Student: The target is a bacterial type II toxin-antitoxin system RelE/ParE family toxin: MTPRYRVEFTRSARKEFERLPAKFRSKVIEALTLLSVNPYSELLQIKKLRGEEHLFRVRLRDHRVVYEIRDKTLVVTVIKIGHRREVYRR

The starting minibinder is: QSPLIALAKAYVLVQFARQSGGRLSPGDRALLRDFLRRNGAVVEAFAKDPRYREAARLWAAYREEIKRYLQ

In silico complex, binder last:
């Protein structure tokens, strides 16, 4: 099955990616590979962000990746990559 | 891993490299080298199966582009 979505990074997400340990960079690429084929893949722990129509996150162990899906242009844009943080107050 | 997943990964890595105009950090270069090393046999799987002729052409093109960024 060929990829359907172009994957790109915002400038800030690119810098965050480059700071990841090599093992987490590999995990991110694997997740993006699945997203390039199906950005709604059930193989990934995906949640839609509240109040944002096109924003989603995928959880990868101790990290999360926030991305935007643009179905009309078939683009997935990685916006943020970060370590999970404890929730203090909701 | 299936040859088609390797193709999709090659596509993602090509887009990653293109976005920076081929200016890759040492870590980015290591990522691309590791990909090529781990997937060297995939080209033969595509080449031997006529059902994958289009996939084989895409694989060859992506692989050569990745190699150019590593020169």
């Amino acid at each position: 099955m060929t990829p359907r979505y172009r994957v790109e990074f915002t400038r800030s997400a690119r810098k965050e990616f480059e700071r990841l340990p090599a093992k987490f960079r590999s995990k991110v690429i694997e997740a993006l590979t699945l997203l390039s084929v199906n950005p709604y893949s059930e193989l990934l722990q995906i949640k839609k962000l509240r109040g944002e129509e096109h924003l989603f996150r995928v959880r990868l162990r101790d990290h999360r990746v926030v991305y935007e899906i643009r179905d009309k242009t078939l683009v997935v844009t990685v916006i943020k990559i970060g370590h999970r943080r404890e929730v203090y107050r909701r | 891993q299936s040859p088609l997943i390797a193709l999709a990964k090659a596509y993602v890595l090509v887009q990653f490299a293109r976005q920076s105009g081929g200016r890759l950090s040492p870590g980015d270069r290591a990522l691309l080298r590791d990909f090529l090393r781990r997937n060297g046999a995939v080209v033969e799987a595509f080449a031997k199966d006529p059902r994958y002729r289009e996939a084989a052409r895409l694989w060859a093109a992506y692989r050569e582009e990745i190699k150019r960024y590593l020169q």

Tutor: All structures and binding effects here are predictions that experiments would still have to confirm.

Student: What does Leu4→Met + Ile5→Ser + Val12→Tyr do in the binder's first helix?

Tutor: It is computed to be strongly unfavorable. Binder Val12 originally rests against target Leu32, while Leu4 and Ile5 only graze the target. The candidate has no reliable bound pose. Tyrosine may crowd the valine's site, but the mutations cannot be judged separately.

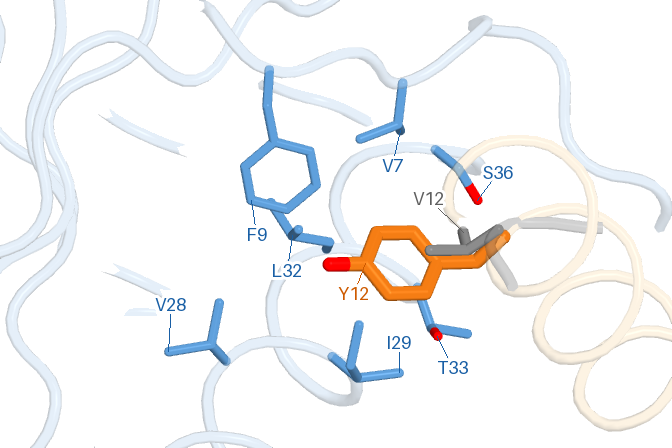
Binder Val12→Tyr overlaid on the earlier pose, with the old side chain gray, the new one orange, and target residues including Val7, Phe9 and Leu32 blue. Only one of the repeated predictions is pictured each time, with dashes for its possible hydrogen bonds; some don't hold up in repeat predictions, and the text doesn't count them.

Student: What about Phe16→Tyr + Gly27→Asn + Asp28→Ala?

Tutor: The computed effect is neutral, so the start remains the incumbent. Binder Tyr16 keeps the ring's contacts with target Phe9, Arg14 and Phe17, and binder Tyr16, Ser25 and Asn27 gain hydrogen bonds to target Glu18. Removing Asp28 from the binder's second helix takes a like charge away from Glu18 but costs a salt bridge to target Arg14. Gains and losses may cancel.

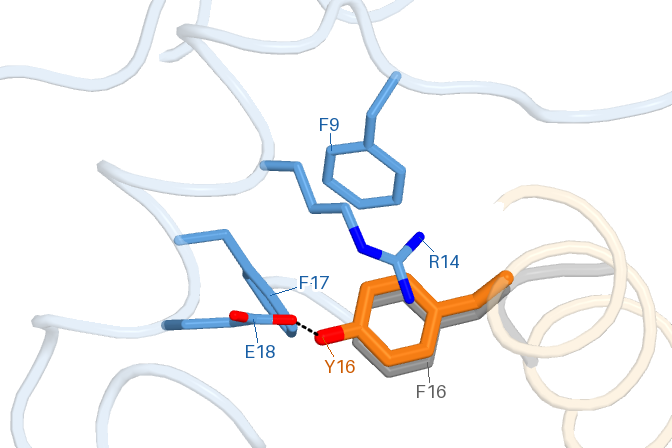
Binder Phe16→Tyr beside target Phe9, Arg14, Phe17 and Glu18.

Student: And Lys9→Tyr + Ser20→Glu + Leu24→Gln + Gly27→Glu?

Tutor: This candidate is computed to be very unfavorable. In the incumbent, binder Lys9 lies against target Ile29 and Thr33, and binder Ser20 hydrogen-bonds to target Arg14. No dependable complex emerges afterward, so the cause stays open.

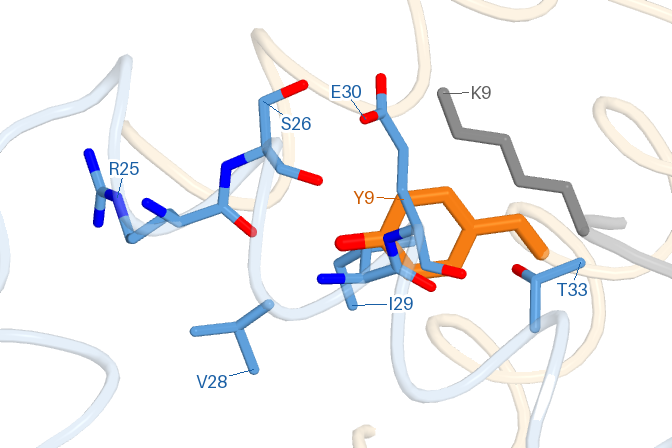
Binder Lys9→Tyr overlaid on the earlier pose, near target Ile29, Glu30 and Thr33.

Student: How does Leu4→Glu + Tyr11→Asn + Ser20→Ala + Leu32→Val fare?

Tutor: It is computed to be strongly unfavorable, and its placement is uncertain. Asparagine lacks the ring that binder Tyr11 sets against target Pro3 and Arg6, and alanine lacks Ser20's hydrogen-bonding hydroxyl. Either loss could matter.

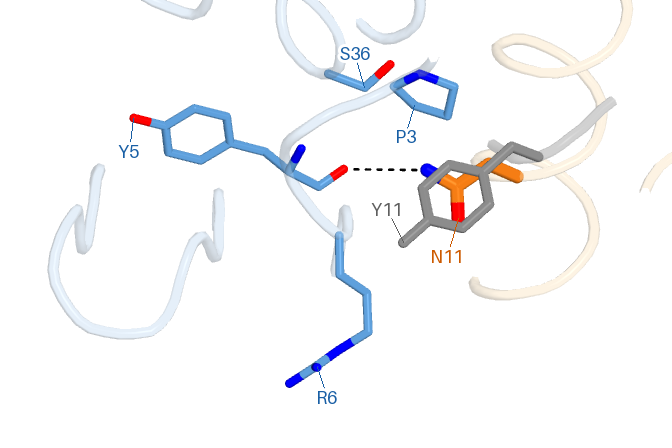
Binder Tyr11→Asn near target Pro3, Tyr5 and Arg6.

Student: What comes of Ile5→Met + Phe16→Tyr + Leu58→Glu?

Tutor: The set is computed to be favorable and becomes the incumbent. Binder Ile5 only brushes target Thr33, whereas the longer, flexible methionine settles against target Met1. Binder Tyr16 keeps phenylalanine's contacts, and Glu58, in the binder's fourth helix, has no steady target partner. Extra packing may help, but no single mutation can take the credit.

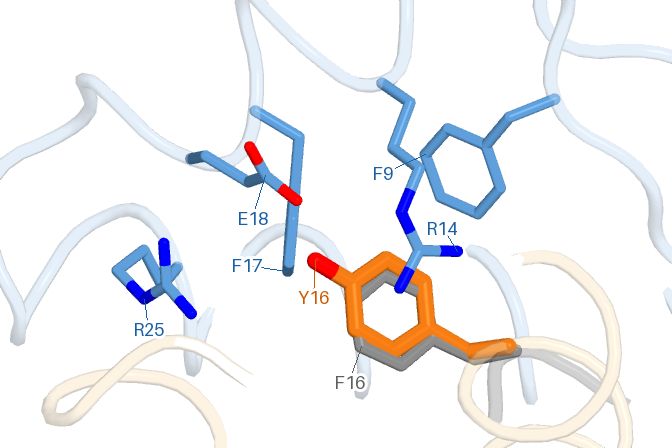
Binder Phe16→Tyr with target Phe9, Arg14 and Phe17.

Student: From there, what about Leu4→Tyr + Lys9→Phe + Leu31→Thr?

Tutor: The computed effect is highly unfavorable. Binder position 4 still meets target Met1. Phe9 in the binder touches target Glu30 but loses lysine's salt bridge to it, along with packing against target Ile29 and Thr33. The smaller, polar binder Thr31 scarcely reaches Ile29, so poorer coverage of that hydrophobic residue is a plausible cause.

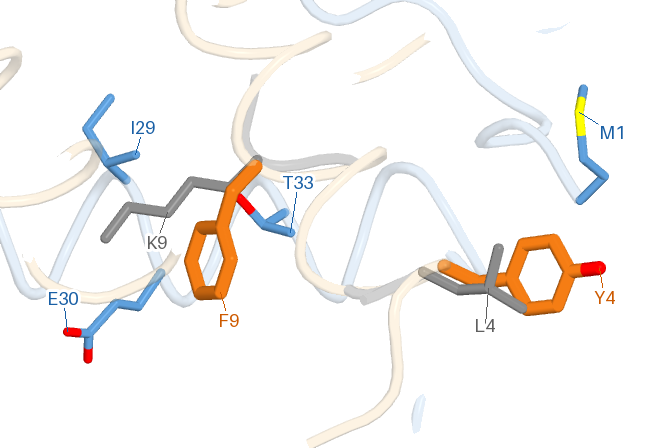
Binder Lys9→Phe + Leu4→Tyr near target Met1, Ile29, Glu30 and Thr33.

Student: And Leu13→Phe?

Tutor: That mutation is computed to be unfavorable. Both side chains contact target Ile29, but binder Leu31 trades Ile29 for target Ser26, while binder Val12 gains target Thr33. The bulkier ring may disturb its neighbors' fit.

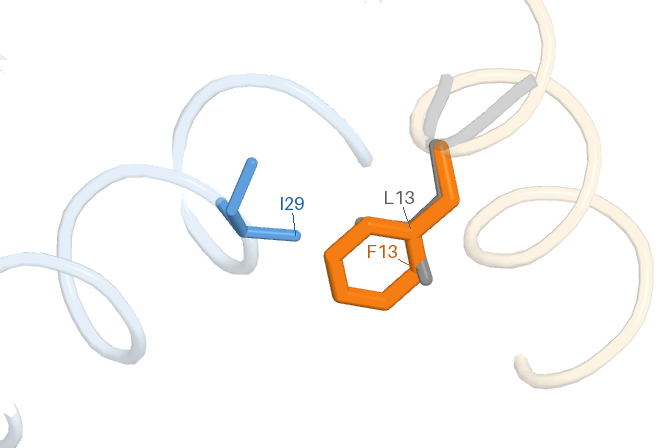
Binder Leu13→Phe beside target Ile29.

Student: What happens with Met5→Lys + Lys9→Tyr + Gln19→His?

Tutor: Together they are computed to be strongly unfavorable, leaving no trustworthy pose. All three replace contacting residues in the binder's first helix, including Gln19, whose amide hydrogen-bonds to the backbone of target Phe9. Histidine may not reproduce that geometry.

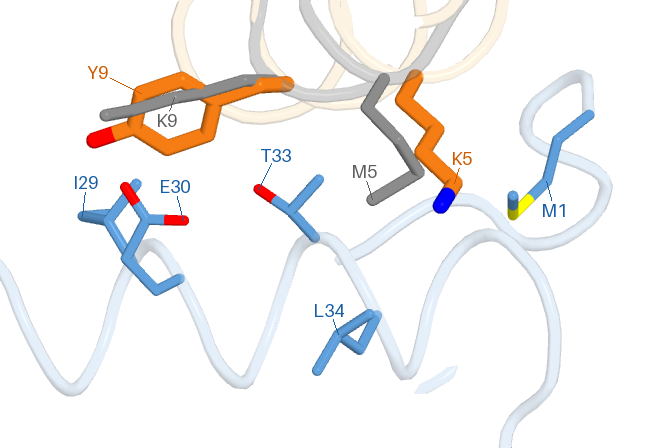
Binder Lys9→Tyr + Met5→Lys overlaid on the earlier pose, near target Met1, Ile29 and Thr33.

Student: How about Met5→Pro + Arg23→Gly + Leu31→Phe?

Tutor: This is computed to be very unfavorable, with no clear docking arrangement. The incumbent's Met5 and Leu31 meet target Met1 and Ile29, respectively. Proline could distort the helix, glycine loosen the loop, or phenylalanine crowd the interface.

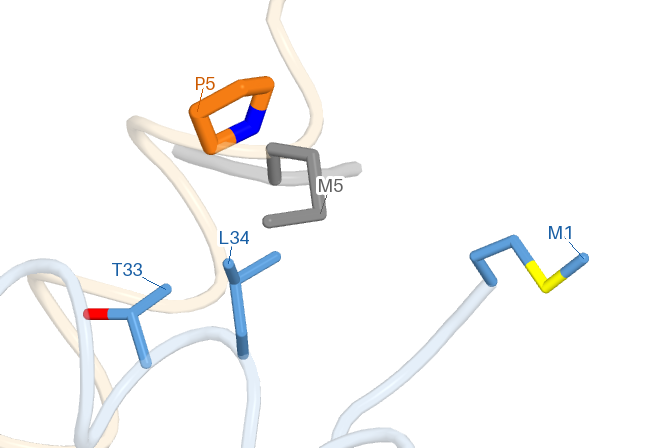
Binder Met5→Pro near target Met1, Thr33 and Leu34.

Student: What does Tyr16→Val do?

Tutor: Valine is computed to be unfavorable. It keeps target Phe9 but loses target Arg14 and Phe17, and binder Ser20's hydrogen bond to Arg14 disappears. An aromatic ring seems to span this patch as a short, branched side chain cannot.

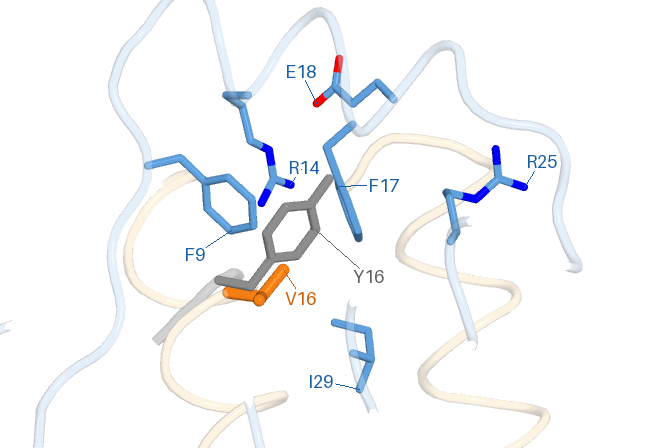
Binder Tyr16→Val beside target Phe9, Arg14 and Phe17.

Student: And Asp28→Thr?

Tutor: Computed to be favorable, it joins the incumbent. Binder Asp28 puts a negative charge near target Glu18, whereas threonine hydrogen-bonds to it. Binder Tyr16 and Ser25 also gain bonds to Glu18, and binder Leu31 shifts from target Ile29 to Arg25. The earlier candidate containing Ala28 removes the charge without a net gain, so the hydroxyl may matter, though its other mutations blur the comparison.

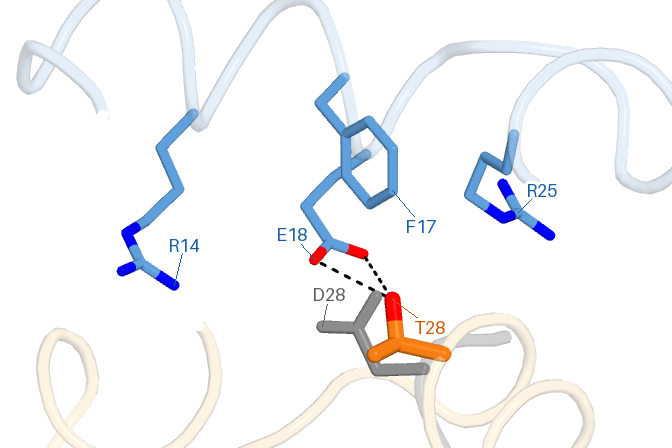
Binder Asp28→Thr near target Arg14, Glu18 and Arg25.

Student: How does Tyr11→Trp + Val12→Ile + Gln19→Tyr compare?

Tutor: It is computed to be strongly unfavorable. Binder Ile12 touches more of the target than valine does, but Tyr19 gives up glutamine's bond to the target Phe9 backbone, bonding to target Glu8 and Arg14 instead. Binder Trp11 exchanges target Pro3 for Tyr5, and binder Gln15 loses target Arg6. A poorer fit along the target's strand may outweigh the added packing.

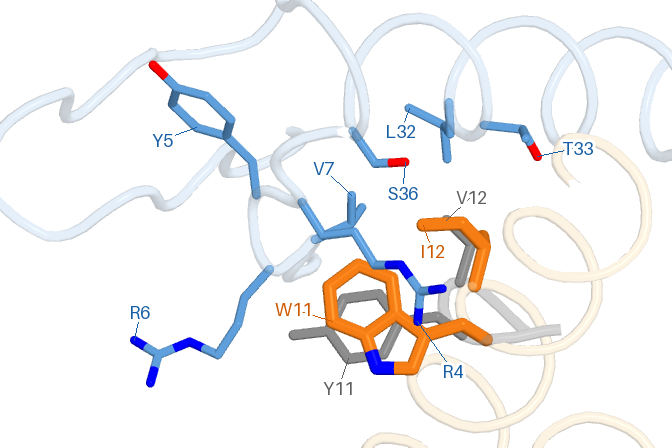
Binder Val12→Ile + Tyr11→Trp near target Tyr5, Arg6, Val7 and Leu32.

Student: What about Leu4→Ala + Lys9→His + Ser20→Arg?

Tutor: The computed result is unfavorable. Binder Ala4 retains target Met1, while binder His9 keeps target Ile29 but loses Thr33. Binder Arg20 lies against target Arg14, where the two positive charges probably repel.

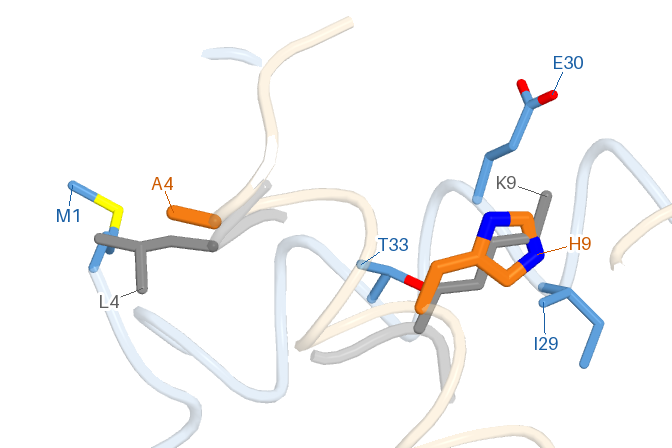
Binder Lys9→His + Leu4→Ala near target Met1, Ile29 and Thr33.

Student: And Tyr11→Glu + Phe46→Leu + Trp59→Phe + Tyr62→Phe?

Tutor: These are computed to be favorable, and all four carry forward. Binder Glu11 exchanges ring packing against target Pro3 and Arg6 for a salt bridge with target Arg4. Binder Leu7 also reaches Arg4, binder Met5 gains target Val37, and binder Gln15 bonds to the target Val7 backbone. Charge pairing plausibly helps, though the mutations in the third and fourth helices, with little or no target contact, could contribute through the fold.

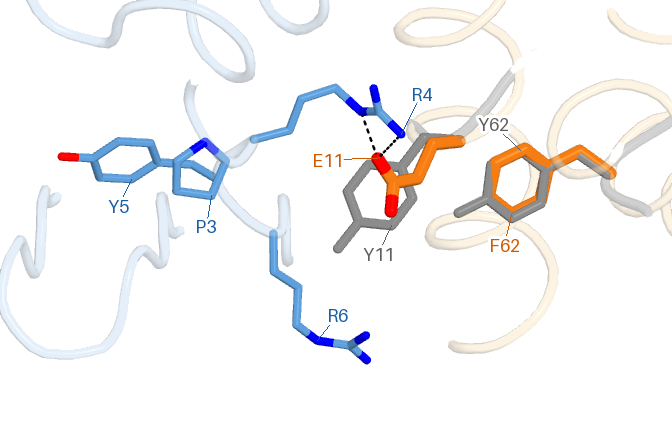
Binder Tyr11→Glu + Tyr62→Phe near target Pro3, Arg4 and Arg6.

Student: What does Leu13→Lys do?

Tutor: Alone, it is computed to be strongly unfavorable. Leucine sits against target Ile29, and with lysine the binder cannot be placed reliably. This hydrophobic site probably tolerates a charge even less than phenylalanine's bulk.

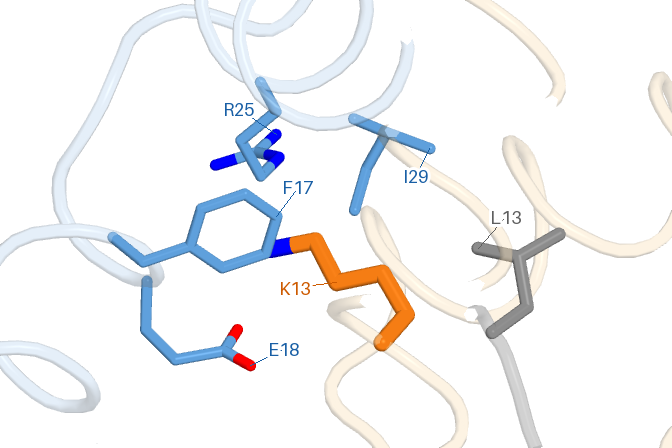
Binder Leu13→Lys overlaid on the earlier pose, near target Phe17, Arg25 and Ile29.

Student: How about Lys9→His + Val12→Trp + Leu31→Val?

Tutor: That combination is computed to be highly unfavorable. Binder Trp12 reaches beyond target Leu32 to Val7, Phe9, Phe17 and Ile29, but binder Val31 only skims the target and binder His9 loses Ile29. The new contacts with target Arg4 and Val37 vanish too, perhaps because tryptophan shifts the helix.

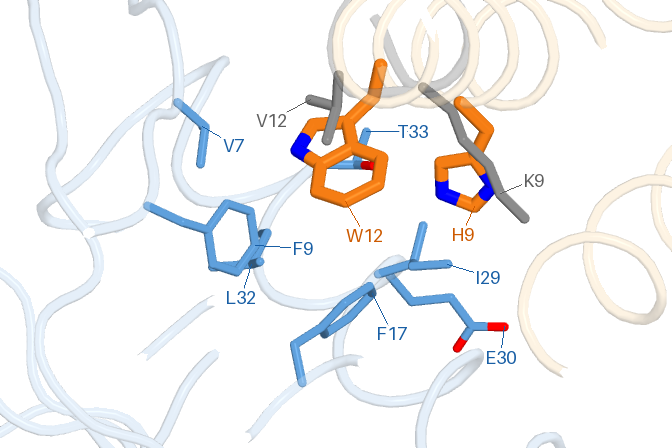
Binder Val12→Trp + Lys9→His near target Phe9, Ile29, Leu32 and Thr33.

Student: And Leu7→Asp + Glu11→Trp + Leu31→Gln?

Tutor: The computed effect is very unfavorable, without a credible bound pose. The candidate replaces both binder Leu7 and Glu11, partners of target Arg4, and puts a polar group where leucine meets target Arg25 and Ile29. Any of these could hurt.

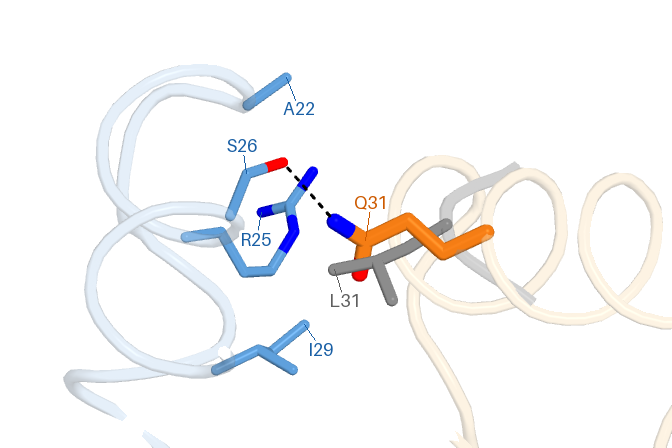
Binder Leu31→Gln near target Ala22, Arg25, Ser26 and Ile29.

Student: Which design is best overall?

Tutor: The incumbent, carrying Ile5→Met + Tyr11→Glu + Phe16→Tyr + Asp28→Thr + Phe46→Leu + Leu58→Glu + Trp59→Phe + Tyr62→Phe. It is computed to be far more favorable than the start, with a confidently predicted interface.

Its sequence is: QSPLMALAKAEVLVQYARQSGGRLSPGTRALLRDFLRRNGAVVEALAKDPRYREAAREFAAFREEIKRYLQ

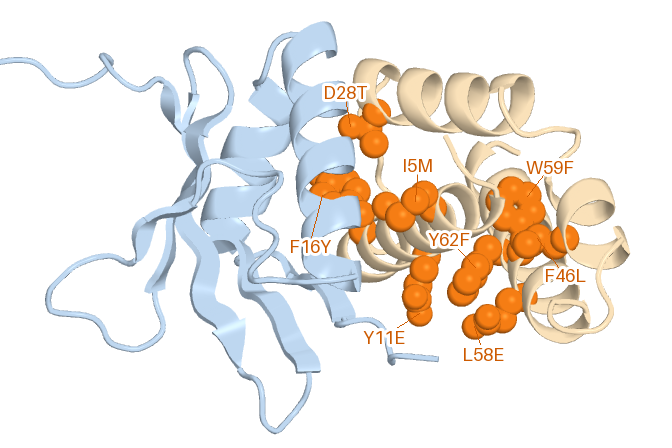
The final complex, with the target pale blue, the binder pale orange and side chains that differ from the start as orange spheres.

Student: What does this target want from a binder?

Tutor: The predictions favor moderately sized side chains against the target's helix: binder Val12 on target Leu32, binder Leu13 and Leu31 on target Ile29, and binder Met5 on target Thr33, Leu34 and Val37. The long chain of binder Lys9 covers target Ile29 and Thr33, and an aromatic at binder position 16 spans target Phe9, Arg14 and Phe17.

Around that core, they favor matched polar groups. Binder Tyr16, Ser25 and Thr28 hydrogen-bond to target Glu18, binder Gln15 and Gln19 bond to the target strand's backbone, and binder Glu11 and Glu58 pair with target Arg4, which binder Leu7 also touches.

They argue against charge or extra bulk at binder position 13, a small side chain at 16 and an acid at 28. Rings at 9, 12 and 19 and replacements for Leu31 also look risky, though that evidence comes only from combined mutations.